Interviewer: The binder, a nanobody, covers a surface made mostly of strands on a bacterial lipocalin family protein, where acidic side chains lie among aromatic and aliphatic ones.

The target sequence is: MFAVVSFSACSDDDDKDASIVGTWRHTREVGYEIYNGDKHEFDSTCSEANHGLIFNEDGTGKDTFDGGADNFTYTVNGKTLKIKYDGDDGWAEITINELTNSSLVLYEHGEQEETTNYYTRK

The starting nanobody is: QLQLVESGGGLVQAGGSLRLSCTASGSSIRMGWFRQGPGKEREFVAVILQPSDETYYVDSVKGRFTISRDNAKNTLYLQMNSLKSEDTAVYYCAASRLLKPPEYYWGKGTRVTVSS

Computed backbone of the complex, before any changes:
């Protein structure tokens, strides 16, 4: 049952040409938000198997959840991910802190929040 | 589209209780309640985060209001007990998406009137 998977030095080499295209499971959210001047910090594990992101080669994607998905369009330029959910007026700008064949780490910030979200490839 | 539909508002006497509901049509990682009283700016009331279910309340409602969420129904609740006339407001459900800066999407609101 347990396949022996070689993990020698291959994971680092696999990372240099990794693509965001594919299906990603949301695993962790960490950061803070400010409410009425009070800082609320969080570090949460997401166990919902259906929550995640799909990025298609044609620049479309899905934010998946129980019972459905929300559609968006996206672009990637360097470490900058821009997304626009269908029906929204504008684009969100998100920093890709890490992208490997198995790991995606997305960072976003504003005046009253910072959030880092962690994903694994399905 | 992320859409929010509130319900449960109404007229209640001071000291009474109401339960507000908000059903979301899309994915969200933060949901909360805000309110706008007559002649006032919209103010924060309560928030619940996923997946931790951590909650935070404005001081004026602590001990009287309880926020909760039913993930299977994608529904947010606000249980309001020991209501006071100063709680009179239009209550708005708010949510933010996973991949968007923390700007909330808003429902149309549900009116709560607390009579003395």
């Amino acid at each position: 049952m347990f396949a022996v998977v070689s993990f020698s030095a291959c994971s680092d080499d696999d990372d240099k040409d990794a693509s965001i295209v594919g299906t990603w499971r949301h695993t962790r959210e960490v950061g803070y938000e400010i409410y009425n001047g009070d800082k609320h910090e969080f570090d949460s594990t997401c166990s919902e198997a259906n929550h995640g992101l799909i990025f298609n080669e044609d620049g479309t994607g899905k934010d998946t959840f129980d019972g459905g998905a929300d559609n968006f369009t996206y672009t990637v330029n360097g470490k900058t991910l821009k997304i626009k959910y269908d029906g929204d007026d504008g684009w969100a700008e998100i920093t890709i802190n890490e992208l490997t064949n198995s790991s995606l780490v997305l960072y976003e910030h504003g005046e009253q929040e910072e959030t880092t979200n962690y994903y694994t490839r399905k | 589209q992320l859409q929010l539909v509130e319900s449960g508002g109404g007229l209640v006497q001071a000291g009474g209780s109401l339960r507000l509901s908000c059903t979301a049509s899309g994915s969200s990682i933060r949901m909360g309640w805000f309110r706008q009283g007559p002649g006032k700016e919209r103010e924060f009331v309560a928030v619940i985060l996923q997946p931790s279910d951590e909650t935070y309340y404005v001081d004026s409602v602590k001990g009287r209001f309880t926020i909760s969420r039913d993930n299977a129904k994608n529904t947010l609740y606000l249980q309001m007990n020991s209501l006071k006339s100063e709680d009179t407001a239009v209550y708005y459900c708010a949510a933010s998406r996973l991949l968007k800066p923390p700007e909330y999407y808003w429902g149309k609101g549900t009116r709560v009137t607390v009579s003395s």

How are the variants compared?

Designer: All structures and outcomes here are computed, with binding inferred from models of the complex rather than measured. Each round mutates the reference, meaning the best design so far. Numbering is sequential along each chain and follows no antibody scheme.

Interviewer: What does Leu98Ile do?

Designer: Predicted binding is stronger, so this becomes the reference. Leucine lies against target Asn117 and Tyr119, whereas isoleucine meets His26 and Asn117. Binder Tyr56 also gains contact with target His40, so the benefit may involve a wider adjustment.

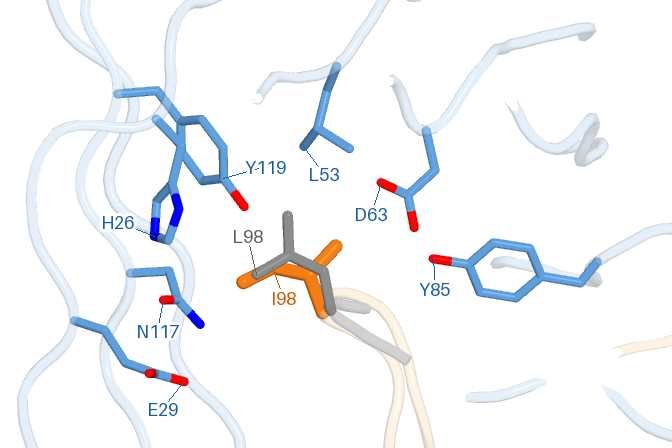
Leu98Ile, with the old side chain gray, the new one orange, and target residues including His26, Asn117 and Tyr119 blue. Dashes in these pictures mark polar contacts in a single prediction; the text follows the consensus of the predictions, so the two can differ.

Interviewer: What about Arg97Met together with Tyr104Val?

Designer: The pair is predicted to bind far more weakly and is dropped. In the reference, Arg97 forms a salt bridge with target Asp70 and rests against Tyr85, while Tyr104 hydrogen-bonds to target Glu33 and Tyr35. Neither replacement can supply those polar bonds, but the variant cannot be placed reliably, and neither mutation can be blamed alone.

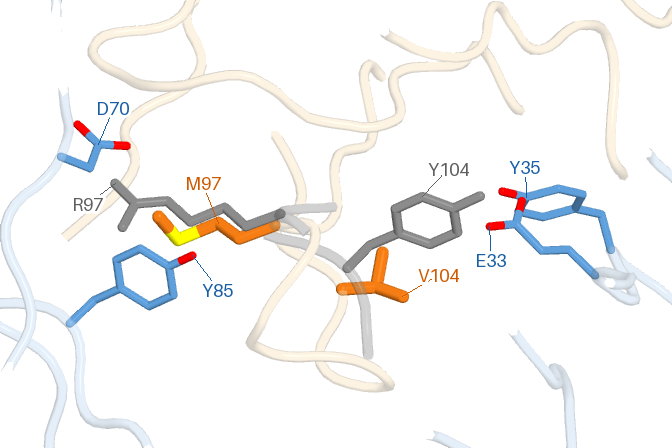
Arg97Met and Tyr104Val, with target Glu33, Tyr35, Asp70 and Tyr85.

Interviewer: How does Pro51Leu fare?

Designer: It is far superior by the score and is carried forward. Leucine keeps proline's contacts with target Ser44 and Cys46 and also reaches His26, while binder Ile29 gains contact with target Glu29. Longer reach may help, as may freeing the backbone from proline's ring.

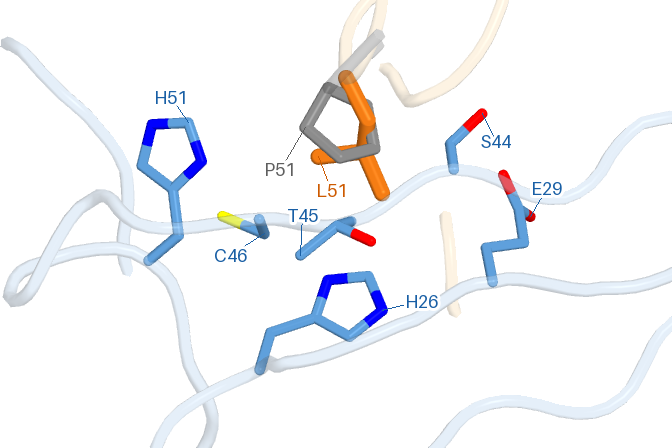
Pro51Leu, with target His26, Ser44 and Cys46.

Interviewer: And Leu49Lys with Pro102Glu?

Designer: This variant is predicted to bind more tightly, and both mutations join the reference. Lys49 retains leucine's contact with target Phe42 and adds salt bridges to Glu29 and Glu33, while binder Arg30 trades its bridge to target Glu29 for a hydrogen bond to Tyr35. Where proline only touches target Glu113, Glu102 hydrogen-bonds to the backbone of Glu111, Gln112 and Glu113, though it brings like charges close. This round cannot divide the credit.

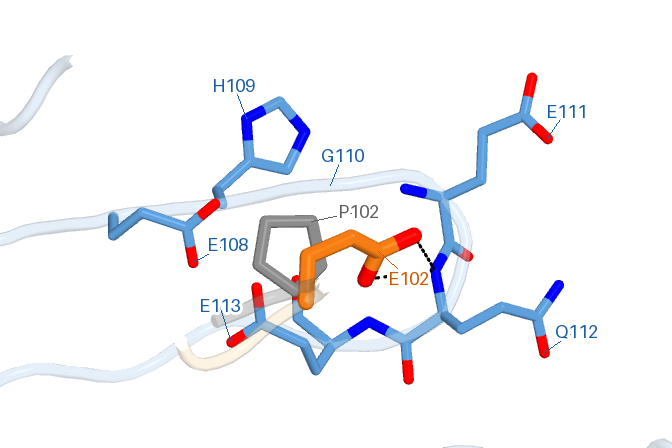
Pro102Glu, with target Gly110, Glu111, Gln112 and Glu113.

Interviewer: What happens with Leu51Val?

Designer: Predicted binding is about the same, and leucine stays. Valine holds on to target Ser44 and Cys46 and meets Glu29 in place of His26. That suggests the His26 contact is not essential to the advantage over proline.

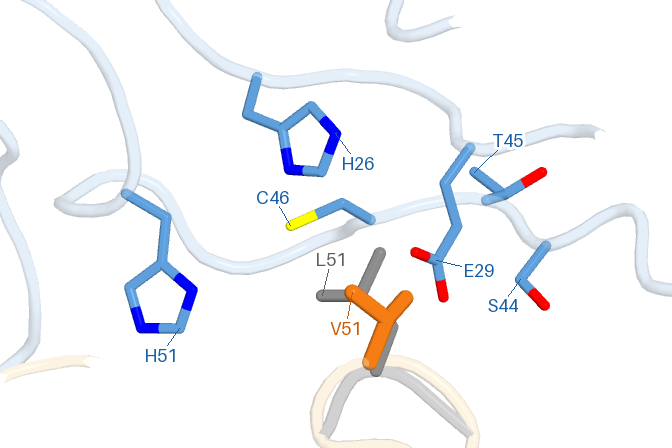
Leu51Val, with target His26, Glu29, Ser44 and Cys46.

Interviewer: What does Gly26Asp do?

Designer: The predicted effect is strongly negative, so glycine remains. Glycine just grazes target Phe65 and Asp70, whereas aspartate presses a negative charge against Asp70. Repulsion is a likely cause, and neighboring binder Ser27 also loses its hydrogen bond to target Asp63 and its contact with Phe65.

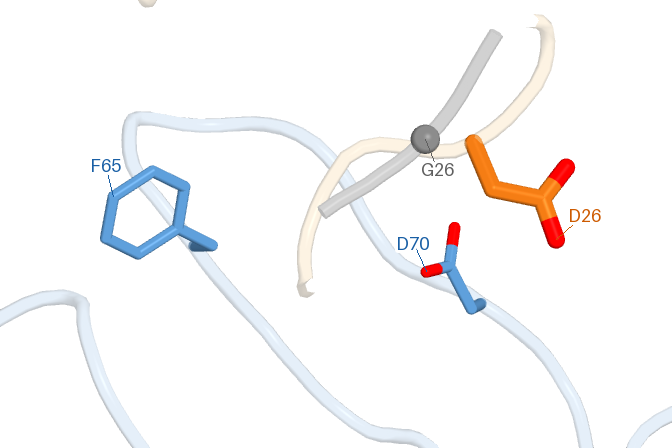
Gly26Asp, with target Phe65 and Asp70.

Interviewer: How about Val47Thr with Leu99Asp?

Designer: Predicted binding is far weaker, and neither is kept. Either residue at binder position 47 touches target Tyr35. Leu99, however, sits in a hydrophobic pocket of target Leu53, Phe72, Ile83, Tyr85 and Ile94, while aspartate meets only Tyr85 and Ala92 and lies near the negative Asp88. Losing that packing is the likelier cause, although the mutations are not separated.

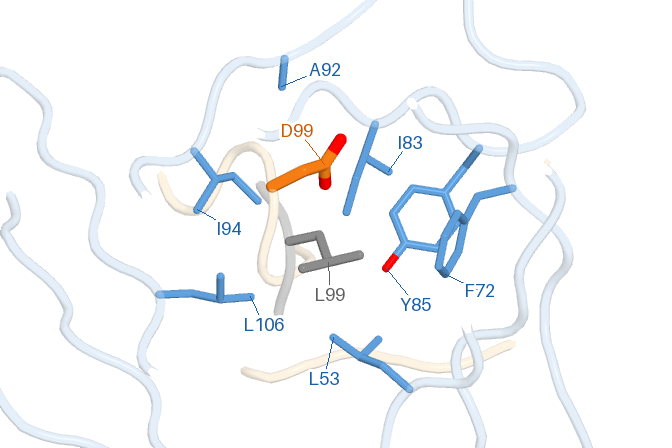
Leu99Asp, with target Leu53, Phe72, Ile83, Tyr85 and Ile94.

Interviewer: What comes of Lys49Asn with Ile98Pro?

Designer: The combination is inferior by the score and is set aside. Asn49 hydrogen-bonds to target Glu29 and Ser44 but lacks lysine's salt bridges and Phe42 contact. Pro98 touches target Asp63 instead of His26 and Asn117. Lost charge pairing, a constrained loop or both could be responsible.

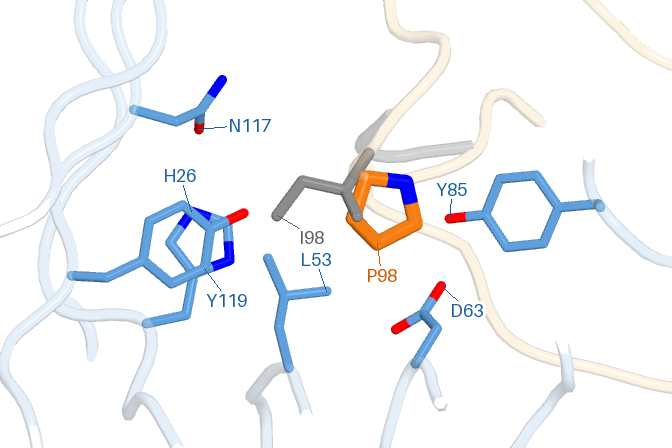
Ile98Pro, with target His26, Asp63 and Asn117.

Interviewer: And Ile98Leu, which restores the starting residue?

Designer: The predicted effect is neutral, so isoleucine stays. Leucine exchanges target His26 and Asn117 for Leu53, Asp63 and Tyr119. Isoleucine's earlier advantage seems to depend on the rest of the binder, which now differs.

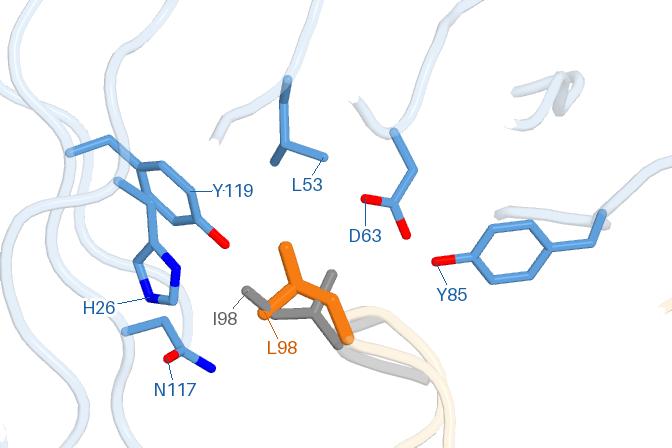
Ile98Leu, with target His26, Leu53, Asp63, Asn117 and Tyr119.

Interviewer: What about Ser52Tyr?

Designer: It is predicted to bind more weakly, and serine is retained. Serine only brushes target Ser44, and tyrosine finds no consistent partner. The contacts do not explain the decline well.

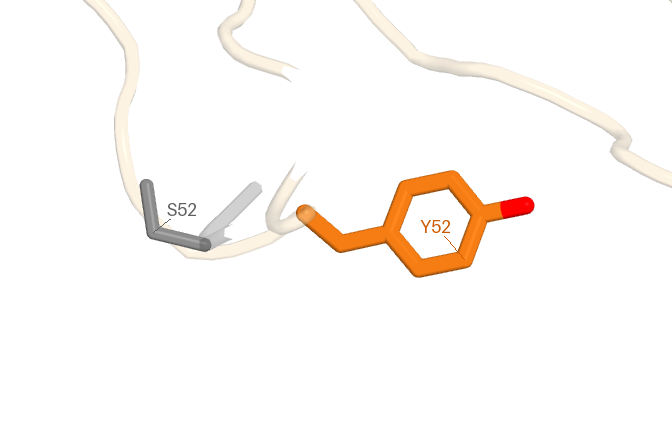
Ser52Tyr, with the old binder laid onto the new pose and no target residue close enough to be drawn.

Interviewer: How does Arg30Ala compare?

Designer: Predicted binding is weaker, so arginine stays. It makes a salt bridge to target Glu33 and a hydrogen bond to Tyr35, while alanine has no lasting contact. This acidic patch appears to reward a long, positive side chain even with binder Lys49 present.

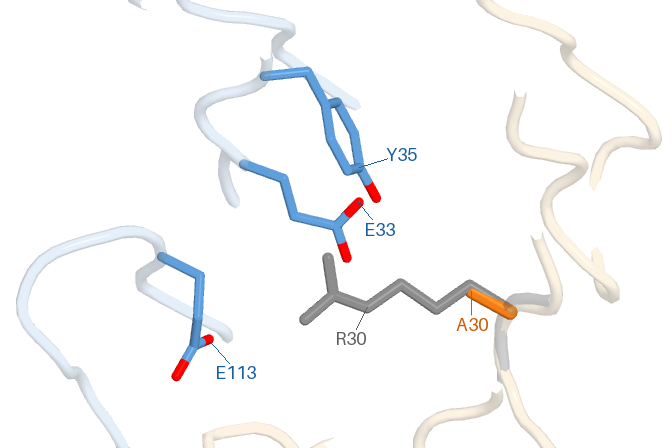
Arg30Ala, with target Glu33, Tyr35 and Glu113.

Interviewer: What is the effect of Ser27Lys?

Designer: The predicted effect is negative, and the reference stands. Serine hydrogen-bonds to target Asp63 and Asp70 and lies against Phe65. Lysine keeps only the bond from its backbone to Asp70. Despite the nearby acids, a small hydroxyl seems to fit better than a long, positive side chain.

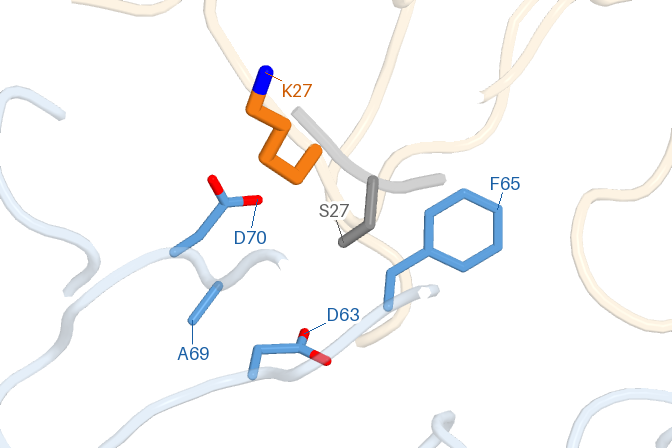
Ser27Lys, with target Asp63, Phe65 and Asp70.

Interviewer: And Glu102Ala?

Designer: It is roughly level by the score, and glutamate stays. Alanine gives up the side-chain hydrogen bonds to the target loop but still touches target Glu113 and bonds to it through its own backbone. Perhaps relief from repulsion offsets the loss. This points toward Lys49 as the source of the earlier joint gain, though removing the binder's Pro102 could also matter.

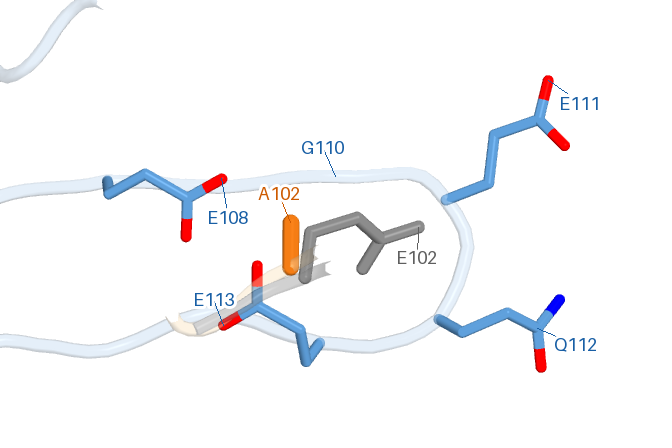
Glu102Ala, with target Glu111, Gln112 and Glu113.

Interviewer: What does Ile98Gly do?

Designer: The variant is predicted to bind more weakly and is not kept. Isoleucine's packing against target His26 and Asn117 gives way to faint contact with Asp63, Tyr85 and Asn117. Removing the side chain probably leaves a gap and loosens the loop.

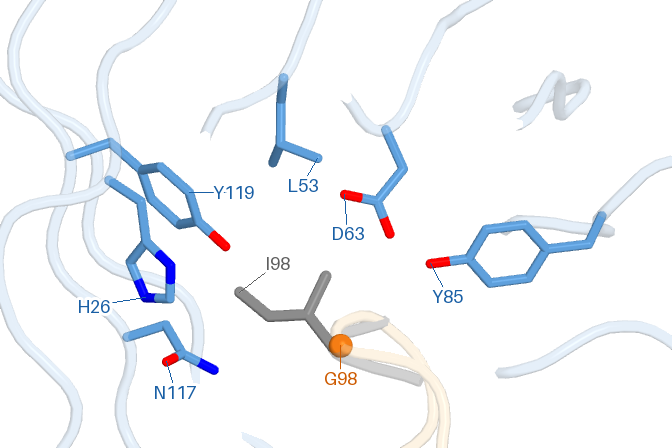
Ile98Gly, with target His26, Asp63, Tyr85 and Asn117.

Interviewer: How about Ile98Val?

Designer: Predicted binding is essentially unchanged, so the reference holds. Valine only skims target His26, Asn117 and their surroundings, where isoleucine makes firmer contact. Some branched hydrophobic bulk may matter more than any particular partner.

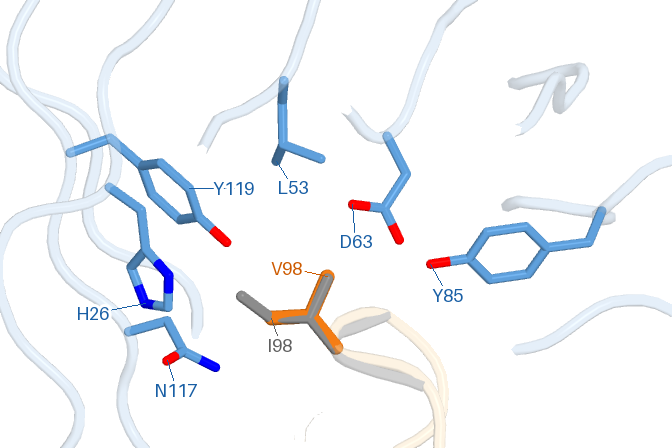
Ile98Val, with target His26, Leu53, Asn117 and Tyr119.

Interviewer: What happens with Tyr56His?

Designer: The two are comparable by the score, and tyrosine remains. Tyrosine rests against target Tyr35 and His40. Histidine loses Tyr35 but keeps His40 and adds a hydrogen bond to it, which may compensate.

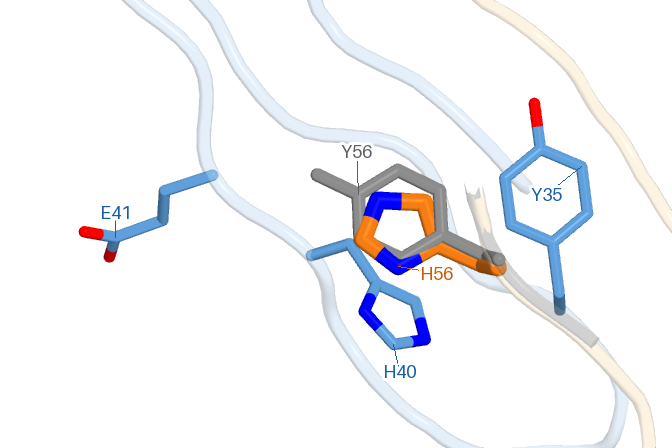
Tyr56His, with target Tyr35 and His40.

Interviewer: And Lys49Leu with Ile98Ala?

Designer: Predicted binding is weaker, and neither is adopted. Leu49 keeps target Phe42 but loses the salt bridges to Glu29 and Glu33, although binder Arg30 picks up the one to Glu29. Ala98 loses target His26 and makes only glancing contacts, including with Asn117. Either mutation could contribute.

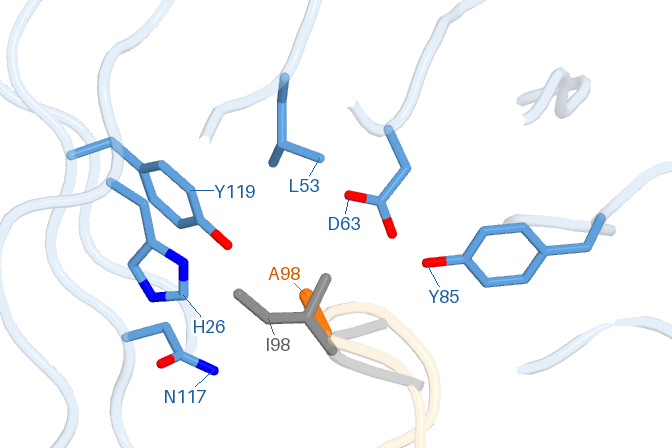
Ile98Ala, with target His26, Asp63, Asn117 and Tyr119.

Interviewer: Which design ranks best overall?

Designer: The one carrying Leu49Lys, Pro51Leu, Leu98Ile and Pro102Glu. It is predicted to bind far more tightly than the start, and its interface is modelled with confidence.

Its sequence is: QLQLVESGGGLVQAGGSLRLSCTASGSSIRMGWFRQGPGKEREFVAVIKQLSDETYYVDSVKGRFTISRDNAKNTLYLQMNSLKSEDTAVYYCAASRILKPEEYYWGKGTRVTVSS

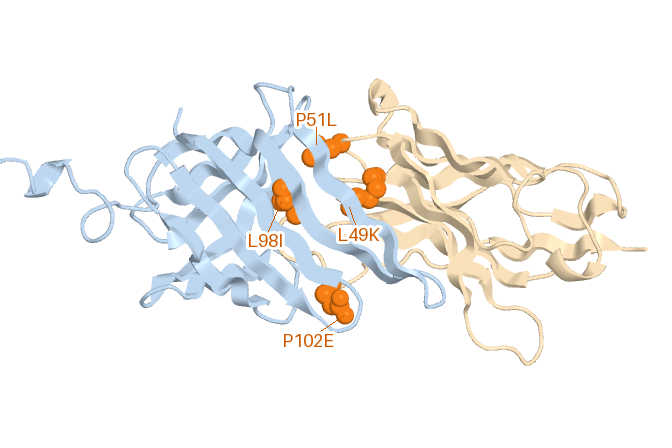
The whole final complex, with the target pale blue, the binder pale orange, and side chains that differ from the start as orange spheres.

Interviewer: What does this target want from a binder?

Designer: The predictions favor positive side chains placed to meet its acids: binder Arg30 and Lys49 at the patch formed by target Glu29 and Glu33, and Arg97 at target Asp70. Of these, only Arg30 is tested alone. They also appear to favor binder Leu99 in the hydrophobic pocket around target Ile83 and Tyr85. Binder Lys100 and Tyr105 engage target Asp88, but are never varied.

Elsewhere on the binder, they favor leucine or valine at 51, a branched aliphatic residue at 98, and the small Gly26 and Ser27 beside target Asp70. Position 56 tolerates histidine, and 102 tolerates alanine. They disfavor aspartate at 26 and probably 99, lysine at 27, alanine at 30, proline at 51, tyrosine at 52 and glycine at 98, as well as replacing Arg97 and Tyr104 together with nonpolar residues. Even on this acidic surface, positive charge seems to help only where the side chain fits.